Design review of a minibinder against a Micromonosporaceae toxin deaminase

The target is the nucleic acid/nucleotide deaminase of a polymorphic system toxin from Micromonosporaceae.

Target sequence, possibly one domain of the protein: MSMASVAAGLRTVLDGIARTRAGAAAGVEAAIRARDRLTAVTASSRHPLVDQALQHVTAAIERLQVADRDAALAASALVAYGRTLGISLPVPPPVSAPTRGAAPVPSWIRQTGQDLPTRPDDHGPTHGQAFDSTGRPLSAEPWRSGRNIASTSDLRPIPGLKGFPWTLTDHVESRAAQQMRRPGAPREVSLVVNKEPCTDDPYGCDRILRHIIPAGSRLTIYVRDPDAPAGVRTVGQYEGTGKGIVS

Starting binder sequence: MEEPSSSKEELIARFFLFLAPISQNGSIETSIKAFKMAADILDNFESMTEEQLRDRLEKIIRELEELQ

The two are predicted to dock like this:
């Protein structure tokens, strides 16, 4: 079998996966709309069929989301296989953000949460590692918090917020945002950390982080949590506004 | 004995119960189509009479059975 024939076959399978995934995403949106509408039109009903119908729609949403995640994994495996043969294949679209069904935490997020250094007595630097939507790490090693791990040279005071947070240079979250500002950076990034981002600080991530992420990009932060079923939990999703970035 | 059995709420709930085996055992493609049709009906739910809803749902059920 020629390499041209193998490449054509892989591209055909990837195209089929992409069409199935686009359909599944549209189906999830339709099913959520149907569930919301069913709830609204039956709000005064106690009929047991209504409760059963709502349970079935919820299960269908979960099944479609699992199918999308499985298809994404298959596509990623095909891309990786093609790369070993010298064949360049299109990168699969990211898995959609969870809506109403619990999405499983990807294995590479769970594994990273296990592998990050522990912080005995809640002391020591924060460690974090960021990934694109396919699980490719943005750095060879996890980042550690510390002086000047992130550049602020392309940042400006954020309109409507007082002050400029001098500690931005020291946080792994800021380093992830810096990577997302680089040309050609992935638009979807996941960051796994071993310490919850500070929300009490007037310069904490909740106030600032989304404004130093480019518009159209998204950062999802997971924290190691041994009590969570997956060993990690989502701390936040930050849709970038770009308001703190020099254009 | 039997409630007015043809209320719109009962009809739509029965339709979603018909969808359950399709969504559990049928193709992903058929499930997607079924939920798009359901959402479209529910967008017009208030403006439909009970008879219009029944007729529309019966057409959709036949169409989905043909895809099985």
């Amino acid at each position: 079998m020629s390499m041209a024939s193998v490449a054509a076959g892989l591209r055909t399978v990837l195209d089929g996966i992409a069409r199935t995934r686009a359909g599944a995403a549209a189906g999830v949106e339709a099913a959520i709309r149907a569930r919301d509408r069913l709830t609204a039109v039956t709000a005064s009903s106690r009929h047991p069929l209504v409760d059963q119908a709502l349970q079935h729609v919820t299960a269908a949403i979960e099944r479609l989301q699992v199918a999308d995640r499985d298809a994404a994994l298959a596509a990623s495996a095909l891309v990786a296989y093609g790369r070993t043969l010298g064949i360049s294949l299109p990168v699969p679209p990211p898995v959609s953000a969870p809506t109403r069904g619990a999405a499983p935490v990807p294995s590479w997020i769970r594994q990273t949460g296990q592998d990050l250094p522990t912080r005995p007595d809640d002391h020591g630097p924060t460690h974090g590692q960021a990934f694109d939507s396919t699980g490719r790490p943005l750095s060879a090693e996890p980042w550690r918090s510390g002086r000047n791990i992130a550049s602020t040279s392309d940042l400006r005071p954020i309109p409507g917020l007082k002050g400029f947070p001098w500690t931005l240079t020291d946080h792994v979250e800021s380093r992830a945002a810096q990577q997302m500002r680089r040309p050609g950076a992935p638009r979807e990034v996941s960051l796994v950390v071993n310490k919850e981002p500070c929300t009490d600080d007037p310069y904490g991530c909740d106030r600032i982080l989304r404004h130093i992420i480019p518009a159209g990009s998204r950062l999802t932060i997971y924290v190691r949590d041994p009590d969570a079923p997956a060993g990690v939990r989502t701390v936040g999703q930050y849709e970038g506004t770009g308001k703190g970035i020099v254009s | 004995m039997e409630e007015p059995s043809s209320s719109k709420e009962e009809l739509i709930a029965r339709f979603f119960l018909f969808l359950a085996p399709i969504s559990q055992n049928g193709s992903i493609e058929t499930s997607i189509k079924a939920f798009k049709m359901a959402a479209d009906i529910l967008d017009n739910f208030e403006s439909m009479t009970e008879e219009q809803l029944r007729d529309r749902l019966e057409k959709i059920i036949r169409e989905l059975e043909e895809l099985q």

All structures and binding effects described here are predicted by computer, and none has been measured in a laboratory.

Round 1 makes the binder mutation Phe35Gly in the second helix, where the phenylalanine rests against target Ala30, Ala31, Val57 and Ala60. The variant scores below the starting binder, which remains the working design. It cannot be placed reliably on the target. The ring probably fills a hydrophobic hollow among these small side chains, which glycine would leave empty while also loosening the helix.

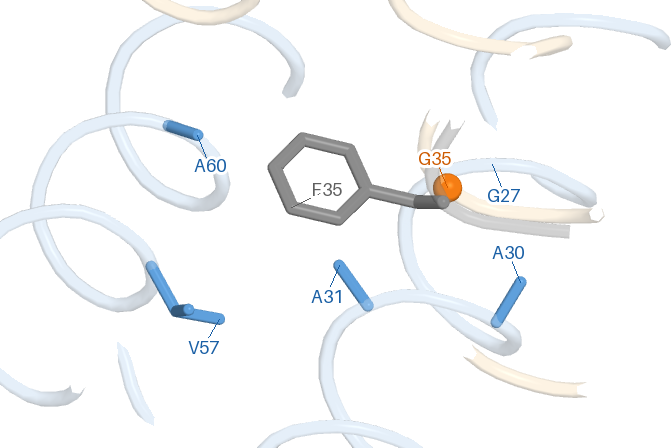
Phe35Gly laid onto the earlier pose near target Gly27, Ala30, Ala31, Val57 and Ala60, with the old side chain gray, the new residue orange and target residues blue. Throughout, dashed lines are the polar contacts of just the one model drawn; a bond that most other predictions lack is treated as absent in the text.

Round 2 tries Ala20Ser, at a first-helix alanine that lies against target His56. The result is a large predicted gain, and this becomes the working design. Ser20 keeps the contact and adds a hydrogen bond to the histidine, which binder Leu17 now touches too. Target Arg63 trades hydrogen bonds to the backbone of binder Ser23 and Gly26 for one to the Ser23 side chain and a contact with Gln24, while binder Leu42 leaves target Ala34. A small hydroxyl plausibly suits the polar histidine ring, though the wider adjustment may contribute.

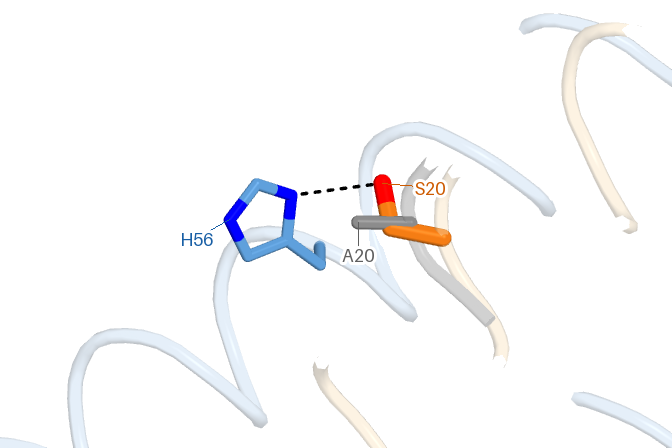
Ala20Ser beside target His56.

Round 3 combines Ser6Asp + Glu9Leu + Ser23Tyr in the first helix. Ser6 has no lasting partner, Glu9 touches target Thr42 and hydrogen-bonds to Ser45, and Ser23 bonds to target Arg63. The set is predicted to be very harmful and is dropped. Asp6 reaches target His47, Leu9 keeps only Thr42, and Tyr23 lies on target His56 and Ala60, bonding to the histidine's backbone. The new contacts may not repay the cost of fitting a bulky ring, but no mutation can be singled out.

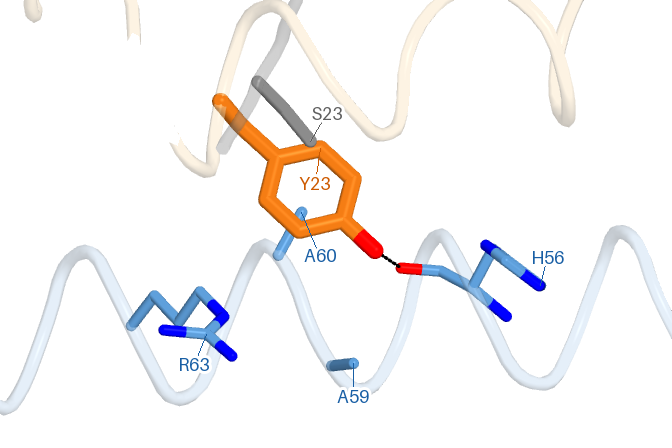
Ser23Tyr with target His56, Ala59, Ala60 and Arg63.

Round 4 brings Arg14Phe + Leu17Tyr + Ser23Ile to the same helix. Arg14 leans on target Leu49, Leu17 on target Leu49, Gln52 and His56, and Ser23 bonds to target Arg63. It scores far below the working design and is discarded. No dependable binding arrangement emerges, so crowding by the larger side chains is only a guess.

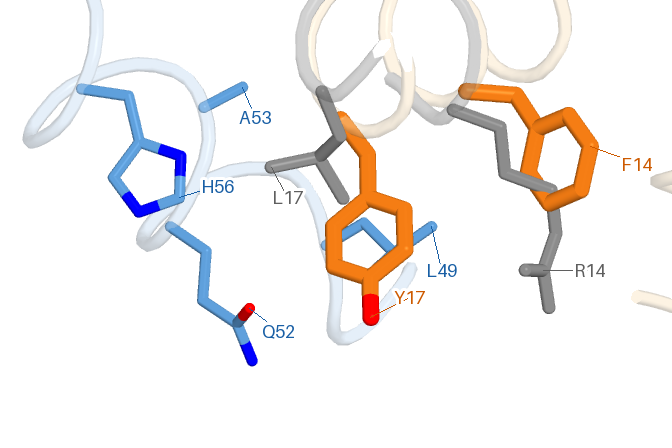
Leu17Tyr and Arg14Phe with target Leu49, Gln52, Ala53 and His56.

Round 5 is Glu9Val + Gln24Glu + Ile32Val. Glu9 meets target Thr42 and Ser45, Gln24 meets target Arg63, and Ile32, in the second helix, covers target Gly23, Ala26 and Gly27. The combination is predicted to be helpful and is carried forward. Val9 only grazes the target, Glu24 stays against Arg63, and Val32 keeps Ala26 and Gly27. Binder Ile28 gains target Ala24, while binder Ala13 loses target Val50. A negative charge near the arginine may help, although no salt bridge appears and the mutations are not tested separately.

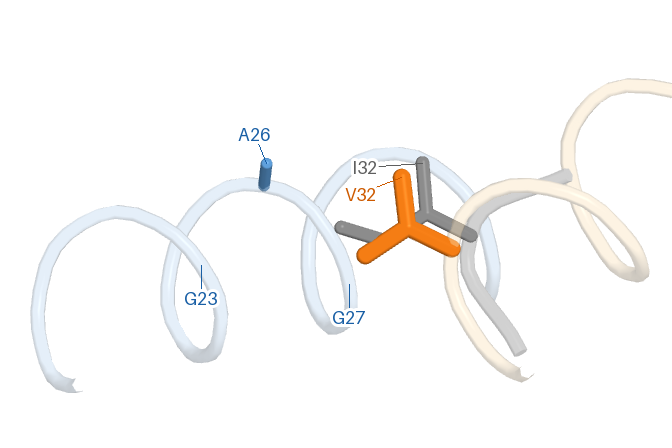
Ile32Val with target Gly23, Ala26 and Gly27.

Round 6 introduces Ser5Arg + Lys36Arg + Met48Leu. Ser5 in the first helix and Met48 in a loop have no regular target contact, and Lys36 in the second helix brushes target Ala30. This variant scores above the working design and replaces it. Arg5 hydrogen-bonds to the backbone of target Val41, Arg36 brushes target Ala26 and Ala30, and Leu48 stays off the interface. Arginine's long reach to a backbone carbonyl is a plausible explanation, but the credit belongs to the set.

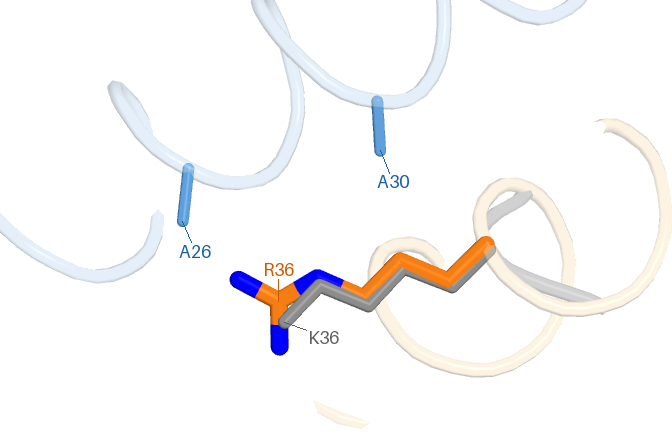
Lys36Arg near target Ala26 and Ala30.

Round 7 tests Arg5Ile + Val9Gly + Phe35Asn. Arg5 bonds to target Val41, Val9 sits loosely near target Thr42 and Ser45, and Phe35 occupies its alanine-rich site by target Val57. A large predicted loss follows, and nothing is kept. The complex is too uncertain to give new contacts. Polar asparagine is probably a poor substitute for the ring, echoing round 1, though isoleucine also cannot make arginine's bond and glycine may weaken the first helix.

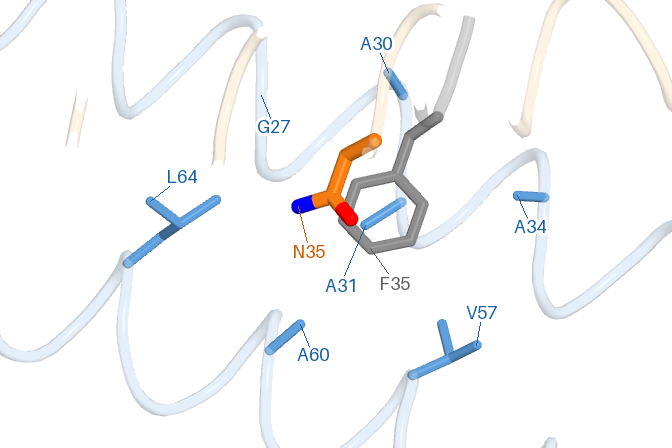
Phe35Asn among target residues including Ala30, Ala31, Val57 and Ala60.

Round 8 spreads Pro21Gln + Ala38Gly + Glu63Lys over the binder's three helices. Of the old residues, only Ala38 reaches the target, lightly, at Ala34. The set is predicted to be harmless but no improvement, and the working design stands. None of the new residues holds a target contact. Binder Ala13 gains target Val50, Leu17 swaps target Leu49 for Ala53, Phe16 loses target Ala53, and Ser23 loses its bond to target Arg63. That bond therefore seems dispensable here, or its loss is offset.

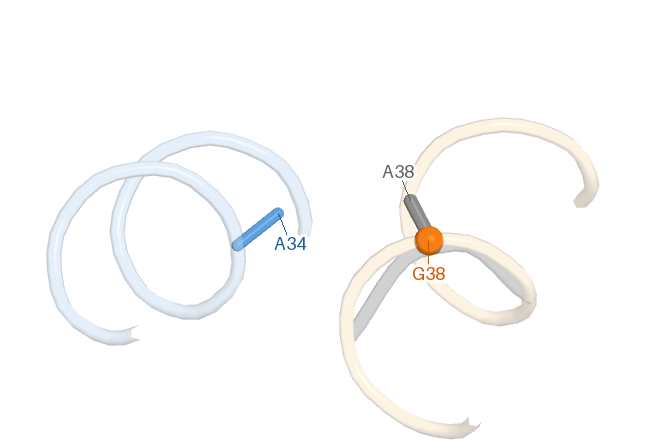
Ala38Gly beside target Ala34.

Round 9 applies Ile12Leu + Ala13Phe + Phe35Gln. In the first helix, Ile12 touches target Leu38 and Ala13 touches target Leu49, while Phe35 covers target Ala30, Ala31, Val57 and Ala60. The variant scores far below the working design and is set aside. It has no trustworthy placement. An amide in the ring's hydrophobic site is again suspect, and phenylalanine may be too large for binder position 13.

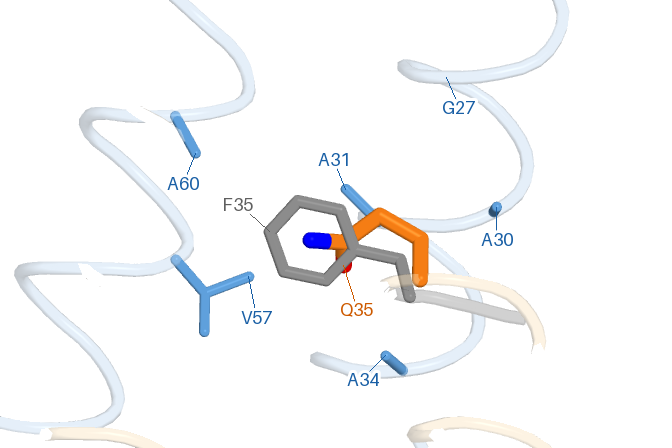
Phe35Gln laid onto the earlier pose, with target Gly27, Ala30, Ala31, Ala34, Val57 and Ala60.

Round 10 makes Phe16Leu alone. This first-helix ring contacts target Ala34, Leu38, Ala53 and Val57. The mutation is predicted to be very harmful, so phenylalanine stays. Leu16 keeps the other partners but loses Ala34, while binder Leu17 gains target Ala53 and binder Leu42 gains target Ala34. Hydrophobic character alone seems insufficient, and the site probably needs the ring's length and flat surface.

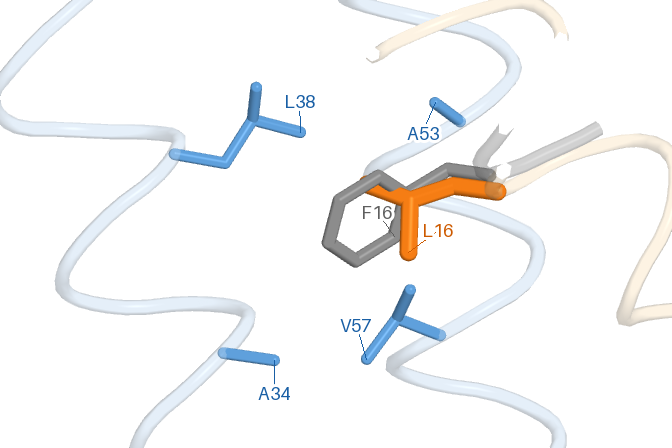
Phe16Leu with target Ala34, Leu38, Ala53 and Val57.

Round 11 changes the next residue with Leu17Ile, where leucine touches target Leu49, Gln52 and His56. It scores about level with the working design and is not adopted. Ile17 retains those contacts and adds target Ala53, suggesting that either aliphatic shape covers this surface adequately.

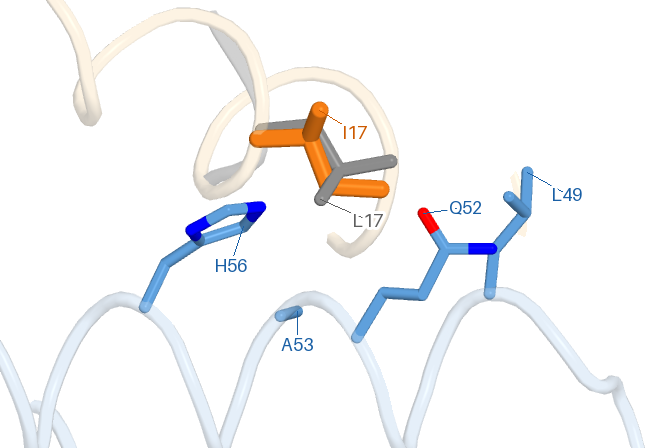
Leu17Ile with target Leu49, Gln52, Ala53 and His56.

Round 12 tries Pro4Glu + Val9Ile + Leu17Ile. Pro4 has no stable target partner, Val9 skims target Val41, Thr42, Ser45, His47 and Val50, and Leu17 sits as before. There is no clear predicted gain or loss, and the working design is unchanged. Glu4 remains unengaged, Ile9 settles against target Thr42 and Ser45, and Ile17 again adds target Ala53. Closer packing at these positions apparently offers little.

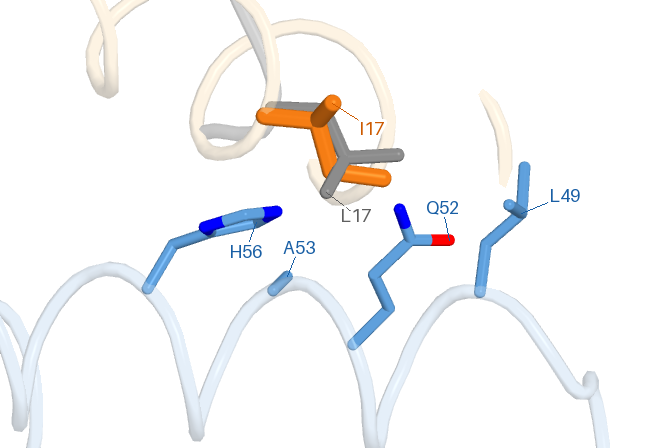
Leu17Ile in the combined variant, with target Leu49, Gln52, Ala53 and His56.

Round 13 is Val9Thr + Arg14Ala + Ala39Lys. Val9 makes its light contacts, Arg14 rests on target Leu49, and Ala39 in the second helix meets target Arg33 and Ala34. The predicted loss is large, and the set is dropped. Thr9 stays loose, Ala14 loses the target, and Lys39 keeps alanine's partners. Binder Ala13 gains target Val50 and the Leu42 backbone bonds to target Arg37, but binder Arg5 loses its hydrogen bond. That loss, the shortened residue 14, or lysine's positive charge beside target Arg33 could each contribute.

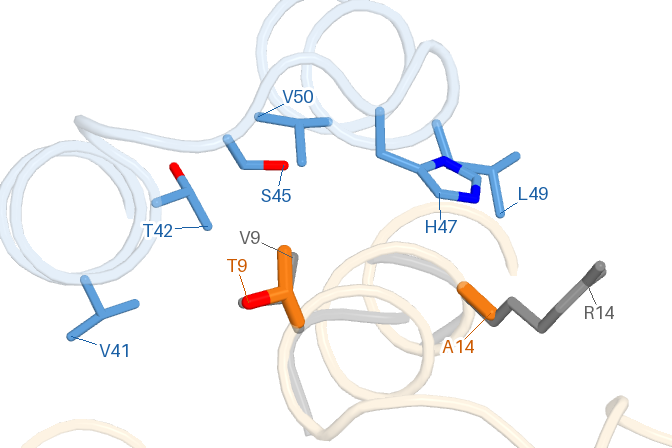
Val9Thr and Arg14Ala with target Val41, Thr42, Ser45, His47, Leu49 and Val50.

Round 14 combines Val9Arg + Glu10Asp + Glu24Gln. Val9 lies loosely around target Thr42, Glu10 against target His47, and Glu24 against target Arg63. Together they are predicted to be very harmful and are not kept. Arg9 touches Thr42 and bonds to the backbone of target Val41, while binder Arg5 loses that bond. Asp10 only grazes target His47 and Leu49, and Gln24 stays on Arg63. Binder Ala13 gains target Val50, and Leu17 trades target Leu49 for Ala53. Competition between the binder arginines, aspartate's shorter reach and the lost charge at position 24 are all possible causes.

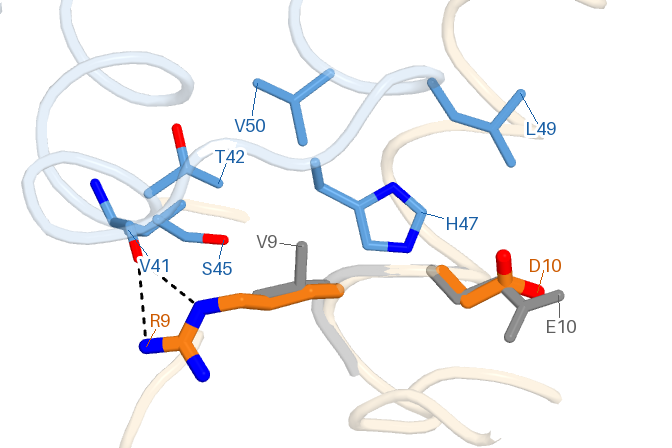
Val9Arg and Glu10Asp with target Val41, Thr42, Ser45, His47, Leu49 and Val50.

Round 15 tests Phe16Ser + Val32Leu + Ala39Gly. Phe16 spans target Ala34, Leu38, Ala53 and Val57, Val32 touches target Ala26 and Gly27, and Ala39 touches target Arg33 and Ala34. The variant scores far below the working design and is discarded. Ser16 retains only Ala53, Leu32 keeps valine's partners, and Gly39 just brushes Ala34. Binder Ala13 and Leu42 gain target Val50 and Ala34, respectively. Given round 10, the missing ring is the likeliest cause, perhaps compounded by glycine in a helix.

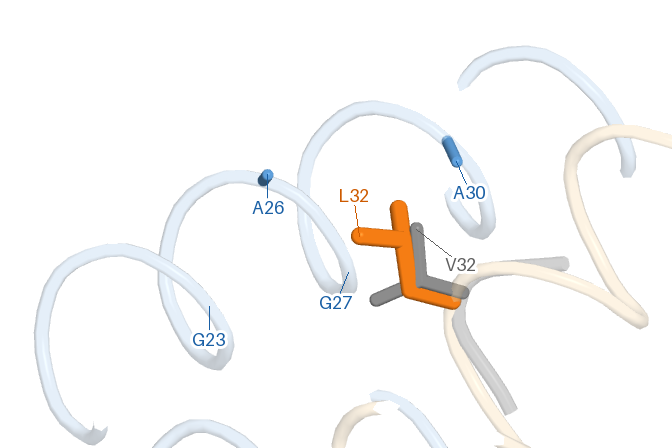
Val32Leu with target Gly23, Ala26, Gly27 and Ala30.

The best design is the one from round 6, carrying Ser5Arg + Glu9Val + Ala20Ser + Gln24Glu + Ile32Val + Lys36Arg + Met48Leu. It scores far above the start, and its interface is predicted with confidence.

Final binder sequence: MEEPRSSKVELIARFFLFLSPISENGSIETSVKAFRMAADILDNFESLTEEQLRDRLEKIIRELEELQ

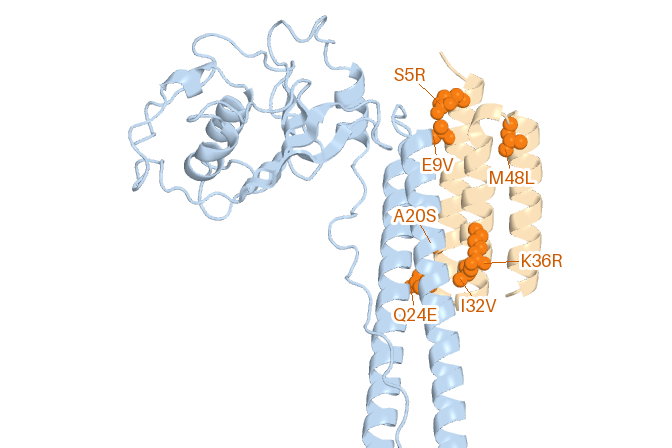
The whole final complex, with the target pale blue, the binder pale orange and side chains that differ from the start as orange spheres.

The predictions favor two binder helices that set aromatic rings into the target's alanine-rich helical surface: Phe16 against target Ala34, Leu38, Ala53 and Val57, and Phe35 against target Ala30, Ala31, Val57 and Ala60. Binder Ile12, Ala13, Ile28, Val32, Ala39, Leu42 and Phe45 supply the surrounding hydrophobic contact, and position 17 accepts leucine or isoleucine. Serine is favored over alanine at position 20, facing target His56. It is the only gain traced to one mutation, although its hydrogen bond does not persist in the final model.

Around this core, the favored design has Arg5 reaching the backbone of target Val41, Glu10 on target His47, Arg14 on target Leu49, Ser23 and Glu24 at target Arg63, and Asp43 in salt bridges with target Arg33 and Arg37. None of these is tested alone, nor is position 9, where valine or isoleucine appears acceptable. The predictions argue most directly against shrinking Phe16 or Phe35. On the weaker evidence of combined mutations, they also disfavor polar replacements for those rings, new aromatic bulk at binder positions 13, 14, 17 and 23, and changes that cost Arg5 its hydrogen bond.